Designing a minibinder against a Fusobacterium GntR-type protein

The target was an HTH gntR-type domain-containing protein from Fusobacterium.

Target sequence: MKVVKDLLSEQIYKILKEDIINSRINFGEVLVNKNLQERFEVSSTPIRDAILRLKEDGIVEEVTRSGAKLIDFDPHFACEVNQLIMTITLGVIEYSLKNPENRNEILANLKKYVELEEDNLSTDLYYDYDYHFHKTFFVLFKQ

Starting minibinder: DDLKERAFRRVRRAVARVLRALERVESSSSEESRRELRRAMKDFILAKFAMRPAFGSSDDDDDAAKFFLKFFLPFFSS

The predicted pose of the binder on its target:
Amino acid sequence: MKVVKDLLSEQIYKILKEDIINSRINFGEVLVNKNLQERFEVSSTPIRDAILRLKEDGIVEEVTRSGAKLIDFDPHFACEVNQLIMTITLGVIEYSLKNPENRNEILANLKKYVELEEDNLSTDLYYDYDYHFHKTFFVLFKQ
Amino acid sequence: DDLKERAFRRVRRAVARVLRALERVESSSSEESRRELRRAMKDFILAKFAMRPAFGSSDDDDDAAKFFLKFFLPFFSS
Repeated sequence: MKVVKDLLSEQIYKILKEDIINSRINFGEVLVNKNLQERFEVSSTPIRDAILRLKEDGIVEEVTRSGAKLIDFDPHFACEVNQLIMTITLGVIEYSLKNPENRNEILANLKKYVELEEDNLSTDLYYDYDYHFHKTFFVLFKQ
Repeated sequence: DDLKERAFRRVRRAVARVLRALERVESSSSEESRRELRRAMKDFILAKFAMRPAFGSSDDDDDAAKFFLKFFLPFFSS
């Protein structure tokens, strides 16, 4: 019987990402290998493989014998990530608008989210609309 | 508060410019109209970045980080 791909490490990796996204694991936190082995009921190998994938993503700053430290997230880092997202978004918009296939949908989404963001500058909904604004262009570009 | 209102006014000006540029792209789709839209969008995004220090409290920084990670992680982790 052939083992179907390294599913265990991939599953752990996806669960840990979801935990980080939903603030069940905090930035700056040290993930302890033994605690992860107990939580997932696995040996150390799939844990370390999942951590290495998180390090390749840039979310783990340092891997140690006992675990891994997540990057510290601060306003300066958020600003740098924001600038990267802006550059990618502007590039995707420019490239996509040259292609008439996607142009009308892109223009409609630009208008929609620009207005939603303006109407919600001081509310919690602003962040949801800003997320969808940027995500929309990556989804439309892949089409 | 003055900083927050100035930031909001900058964003509103940028929105007006974006909406005007969108109309031009819809009508002609020329290279000049697309370039103008890119510049208006750049100003809009930059105005939003400037707003965040004027808008956010310390607790809002954690929410902003969560938002960026939701956006960032799916594009770099598949």

Every structure and binding outcome described here came from computational prediction, not measurement.

The first design made the mutation F76L in the binder's third helix, where Phe76 only grazed the target's Asp57. The variant looked like neither a better nor a worse binder in the predictions. Leu76 found no lasting contact, suggesting that the ring had contributed little. The starting sequence remained the working design.

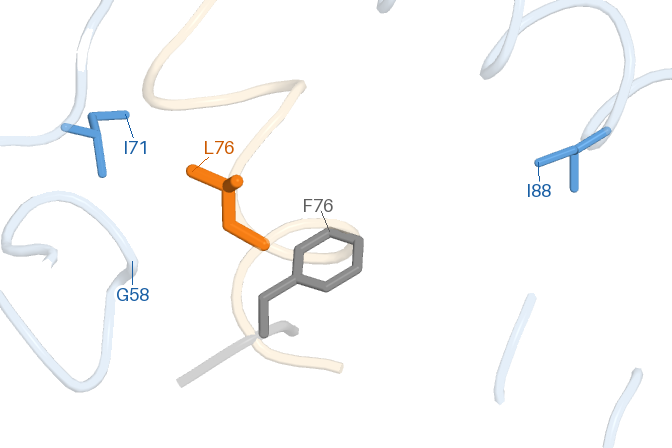
F76L, with the old side chain in gray, the new one in orange and the target's Gly58, Ile71 and Ile88 in blue. Dashes in these pictures mark polar contacts in a single prediction; only those that persist from model to model count as bonds in the text.

Next came E26Q/K48A/F68L/F75P. Glu26, in the binder's first helix, brushed the target's Leu107, while Lys48, in the second, formed salt bridges with the target's Glu117 and Asp130. In the third, Phe68 lay against the target's Phe73, Ala78, Val81 and Asn82, and Phe75 against its Lys135 and Phe138. Against the working design, the variant lost on predicted affinity, and it could not be placed reliably. Lost salt bridges, a smaller hydrophobic side chain and a helix-disrupting proline were all plausible causes.

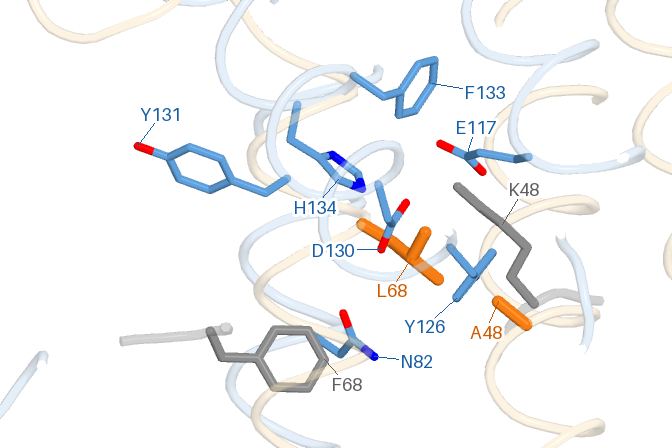
F68L and K48A laid onto the earlier pose, near target residues Asn82, Glu117 and Asp130.

M41D/L46E/R52Y/F75L altered Phe75 again, along with the binder's second helix. There Met41 touched the target's Ile93, Leu110 and Phe133, Leu46 touched its Met86, and Arg52 paired with its Asp130. Predicted affinity went down, and the binding geometry was uncertain. Putting carboxylates against greasy surfaces may have been costly, although no mutation was tested alone.

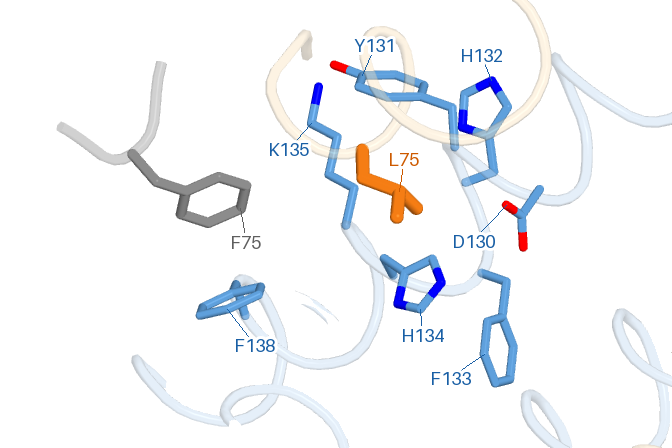
F75L laid onto the earlier pose, near target residues Lys135 and Phe138.

V15I/F49R/K70I/F71W reached all three helices. Val15 met the target's Val114 and Glu118, and Phe49 its Asn82, Gln83 and Met86. Lys70 skimmed the target's Tyr131, while Phe71 sat against its Ile85, His134 and Phe138. Following these mutations, the binder was expected to hold the target about as tightly as before. No trustworthy pose emerged to explain the tie, and the working design stayed.

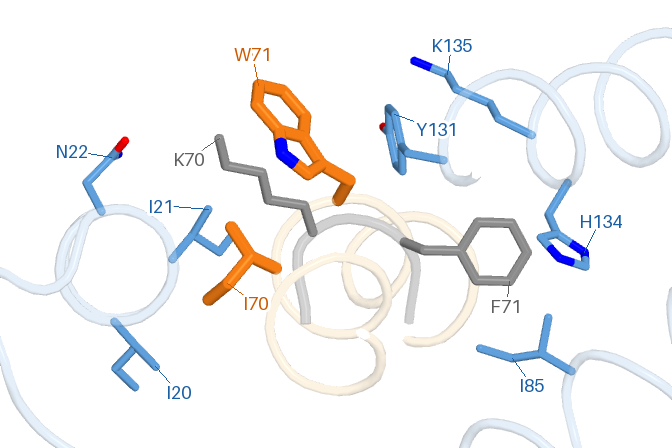
K70I and F71W laid onto the earlier pose, near target residues Ile85, Tyr131 and His134.

L37W enlarged a second-helix leucine that lightly touched the target's Leu97, Leu107 and Leu110. In terms of predicted binding, it left the binder on par with the working design. The pose was too uncertain to show whether tryptophan fitted among those leucines, and it was not kept.

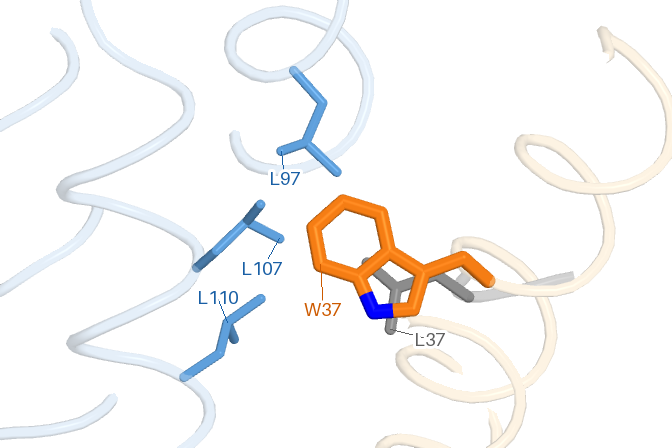
L37W laid onto the earlier pose, beside target residues Leu97, Leu107 and Leu110.

F8W/K48N/D61P/F71Y revisited the binder's Lys48 and Phe71. It also replaced Phe8, which rested on the target's Leu121 and Ser122, and Asp61, which rested on its Pro75. The modelled variant looked like a worse binder and had no dependable pose. This was another decline that included losing Lys48, hinting that its positive charge mattered, though the other mutations could have been responsible.

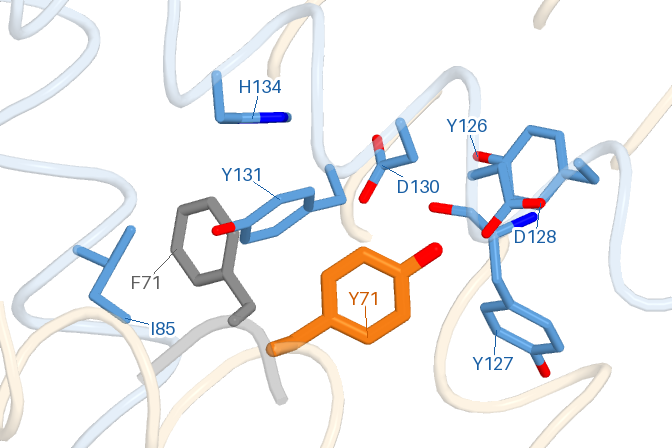
F71Y near target residues Ile85, Tyr131 and His134.

K42R changed a second-helix lysine that leaned on the target's Leu90. Against the working design, it tied on predicted affinity. Arginine made the same contact, probably because both side chains offer a hydrocarbon stem to the leucine. Lysine stayed.

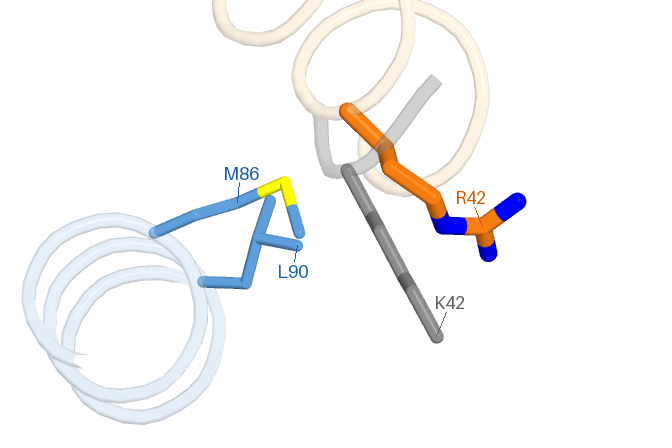
K42R beside target residues Met86 and Leu90.

R52G removed the second-helix side chain that formed a salt bridge with the target's Asp130. Predicted affinity stayed about the same. Glycine made no persistent contact, so the bridge seemed dispensable, perhaps because the binder's Lys48 also paired with that aspartate. The mutation was not carried forward.

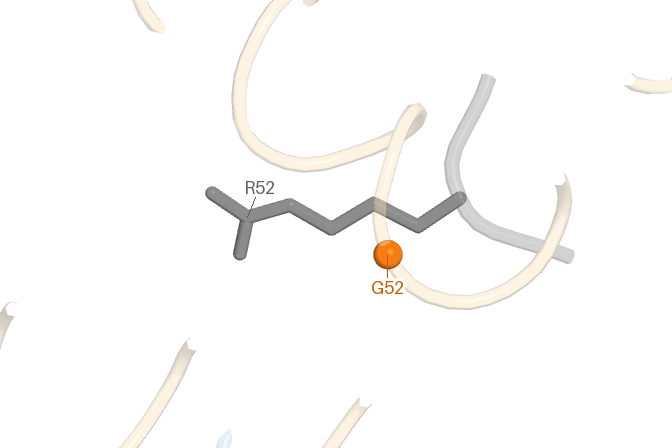
R52G, with the old binder laid onto the new pose and no target residue close enough to draw.

R34Y/K70M replaced Arg34, which lay along the target's Leu97 from the second helix, and Lys70, with its light touch on the target's Tyr131. Following these mutations, the binder was predicted to bind about as tightly as the working design. Tyr34 hydrogen-bonded to the backbone of the target's Leu97 and touched its Lys98, while Met70 reached its Lys17, Ile21 and Ile59. Contacts lost elsewhere may have offset these gains, and neither mutation was kept.

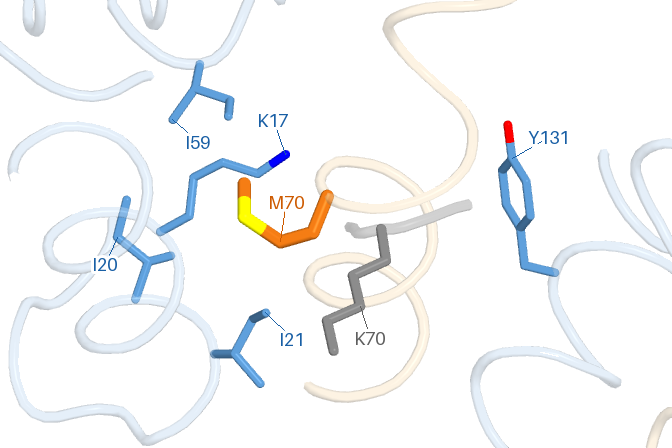
K70M near target residues Lys17, Ile21 and Ile59.

L37Q/F44Y/F68L/F71Y changed the binder's lightly engaged Leu37 and its third-helix anchors Phe68 and Phe71. It also changed Phe44, which sat against the target's Val114, Glu117 and Phe133. In terms of predicted binding, the result was inferior to the working design, and its placement was unclear. Added polar groups may have suited these largely hydrophobic sites poorly. F68L and F71Y had each appeared in an earlier decline, but never alone.

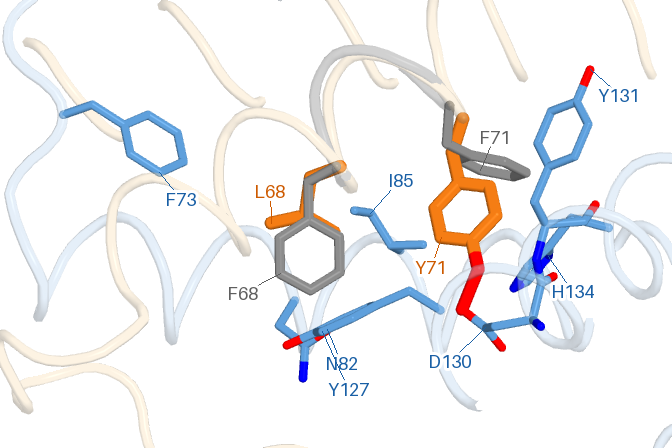
F71Y and F68L near target residues Phe73, Asn82, Ile85 and His134.

R34Q/R52N/K70E/F71L returned to binder residues that touched, respectively, the target's Leu97, Asp130, Tyr131 and the patch around Ile85. In the predictions, the variant looked neither better nor worse than the working design, which stayed. Gln34 kept its contact, Asn52 had no stable partner, Glu70 met the target's Tyr127, and Leu71 made only glancing contacts. New contacts from the binder's Phe68, Leu69 and Leu73 may have compensated.

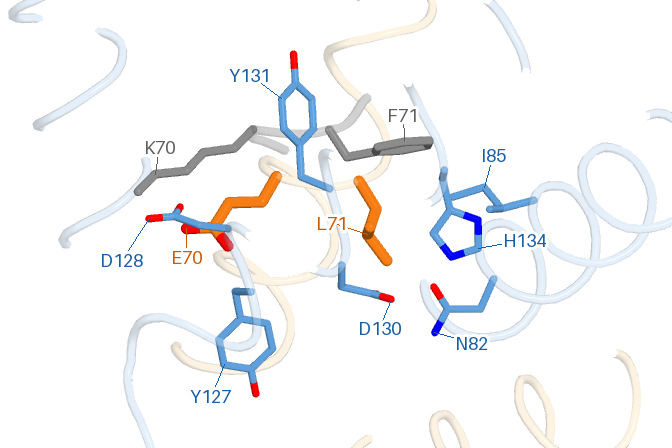
F71L and K70E near target residues Ile85, Tyr127 and Tyr131.

L69F/P74L altered the third helix, where Leu69 touched the target's Ile20 and Phe27 and Pro74 had no regular partner. Against the working design, the variant won on predicted affinity and took its place. Phe69 kept the old contacts and added the target's Ile21, Ile59 and Phe73, while Leu74 reached its Tyr131, Lys135 and Phe138. Fuller hydrophobic packing and removal of a proline from the helix probably helped, though the credit could not be divided.

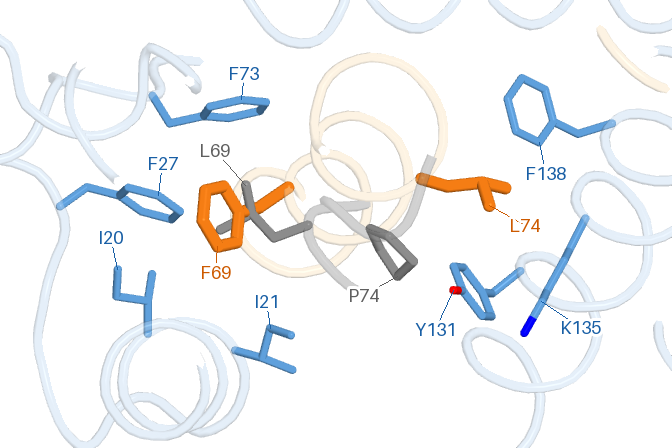
L69F and P74L among target residues Ile20, Ile21, Phe27, Phe73, Tyr131 and Phe138.

V25A/K42M/K70R/L74F changed the new Leu74, along with Val25 and Lys42, which touched the target's Leu107 and Leu90, respectively. It also replaced Lys70, which now met the target's Ile21 and Tyr131 and paired with its Asp128. Predicted affinity went down, with no reliable pose. Alanine may have been too small or phenylalanine too bulky, but the cause remained unresolved.

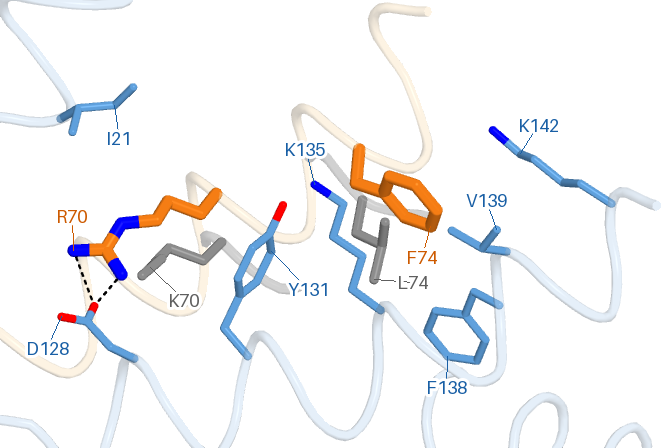
L74F and K70R near target residues Asp128, Tyr131, Lys135 and Phe138.

M41L swapped the second-helix methionine that sat against the target's Ile93, Leu110 and Phe133. Following this mutation, the binder was predicted to bind more tightly, and it became the working design. Leu41 kept those contacts and added the target's Phe137, while the binder's Leu37 and Ile45 gained contacts nearby. The branched, less flexible leucine probably fitted this hydrophobic pocket more snugly, consistent with the earlier decline when aspartate was among the mutations.

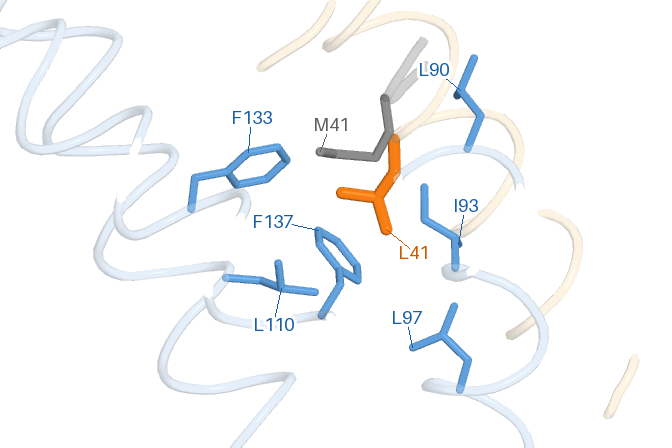
M41L among target residues Ile93, Leu110, Phe133 and Phe137.

A65L/F67H/F72Y/F75A reworked the third helix. Ala65 grazed the target's Phe73 and Ala78, and Phe67 lay on its Tyr127 and Asp128. Phe72 met the target's Gly58, Phe73 and Phe77, and Phe75 its Ile85, Ile88 and Phe138. In terms of predicted binding, the variant was superior, and it became the working design. Leu65 covered the target's Phe73, Asp74 and Pro75. His67 hydrogen-bonded to the target's Asp130 and Tyr72 to its Gly58 backbone, while Ala75 still touched its Phe138. Rings that could both pack and hydrogen-bond plausibly suited these partly polar sites, but only the combination was tested.

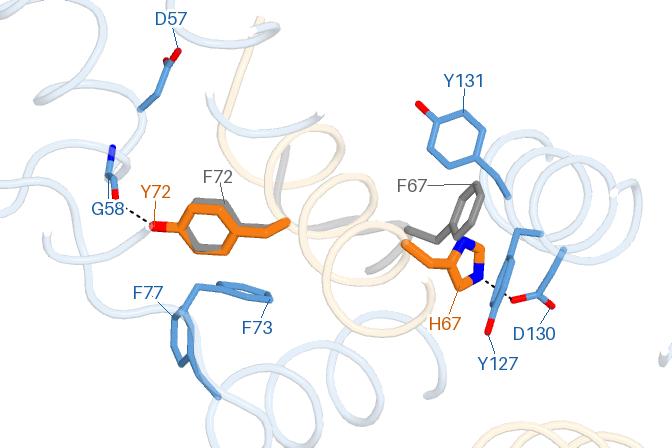
F72Y and F67H near target residues Gly58, Phe73, Tyr127 and Asp130.

V18F/K70E replaced Val18, which touched the target's Val114 from the first helix, and Lys70, which touched its Tyr131. The modelled variant looked like a worse binder than the working design and was dropped. Phe18 added the target's Leu110 and Phe133, and Glu70 added its Ile21, so the contacts alone did not explain the decline. Crowding was possible, as was repulsion from the target's Asp128, although K70E had earlier been part of a tie.

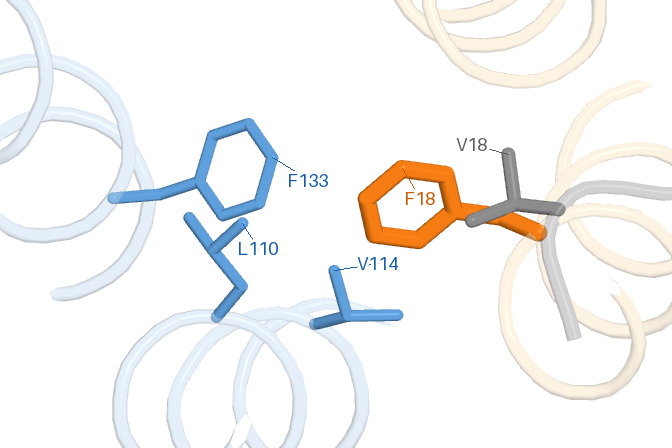
V18F beside target residues Leu110, Val114 and Phe133.

The best design overall carried M41L/A65L/F67H/L69F/F72Y/P74L/F75A. It was predicted to bind far better than the start, with a confidently modelled interface.

Final sequence: DDLKERAFRRVRRAVARVLRALERVESSSSEESRRELRRALKDFILAKFAMRPAFGSSDDDDDALKHFFKFYLLAFSS

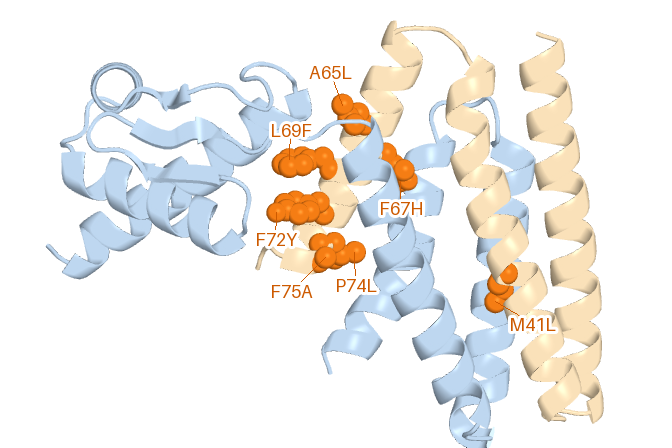
The final complex, with the target in pale blue, the binder in pale orange and the mutated side chains as orange spheres.

For this target, the predictions favored close-fitting hydrophobic side chains across the binder's helices. Leucine at binder position 41, facing the target's Ile93 and Leu110, was the only gain isolated to one mutation. The binder's Val15, Val18, Leu22, Phe44, Ile45 and Phe49 continued the hydrophobic face. On the third helix, the favored set was leucine at 65 and 74 and phenylalanine at 68, 69 and 71, covering the target around Ile20, Phe27, Phe73, Ile85 and Phe138. Alanine sufficed at binder position 75.

The favored polar groups had specific partners: the binder's Lys48 with the target's Glu117 and Asp130, Arg38 with its Glu94, His67 with its Asp130, and Tyr72 with its Gly58 backbone. The salt bridge from binder position 52 appeared optional. On the weaker evidence of combined mutations, the predictions argued against acids at binder positions 41 and 46, proline within the third helix, losing Lys48, shrinking Phe68, tyrosine at 71, and phenylalanine at 18 or 74.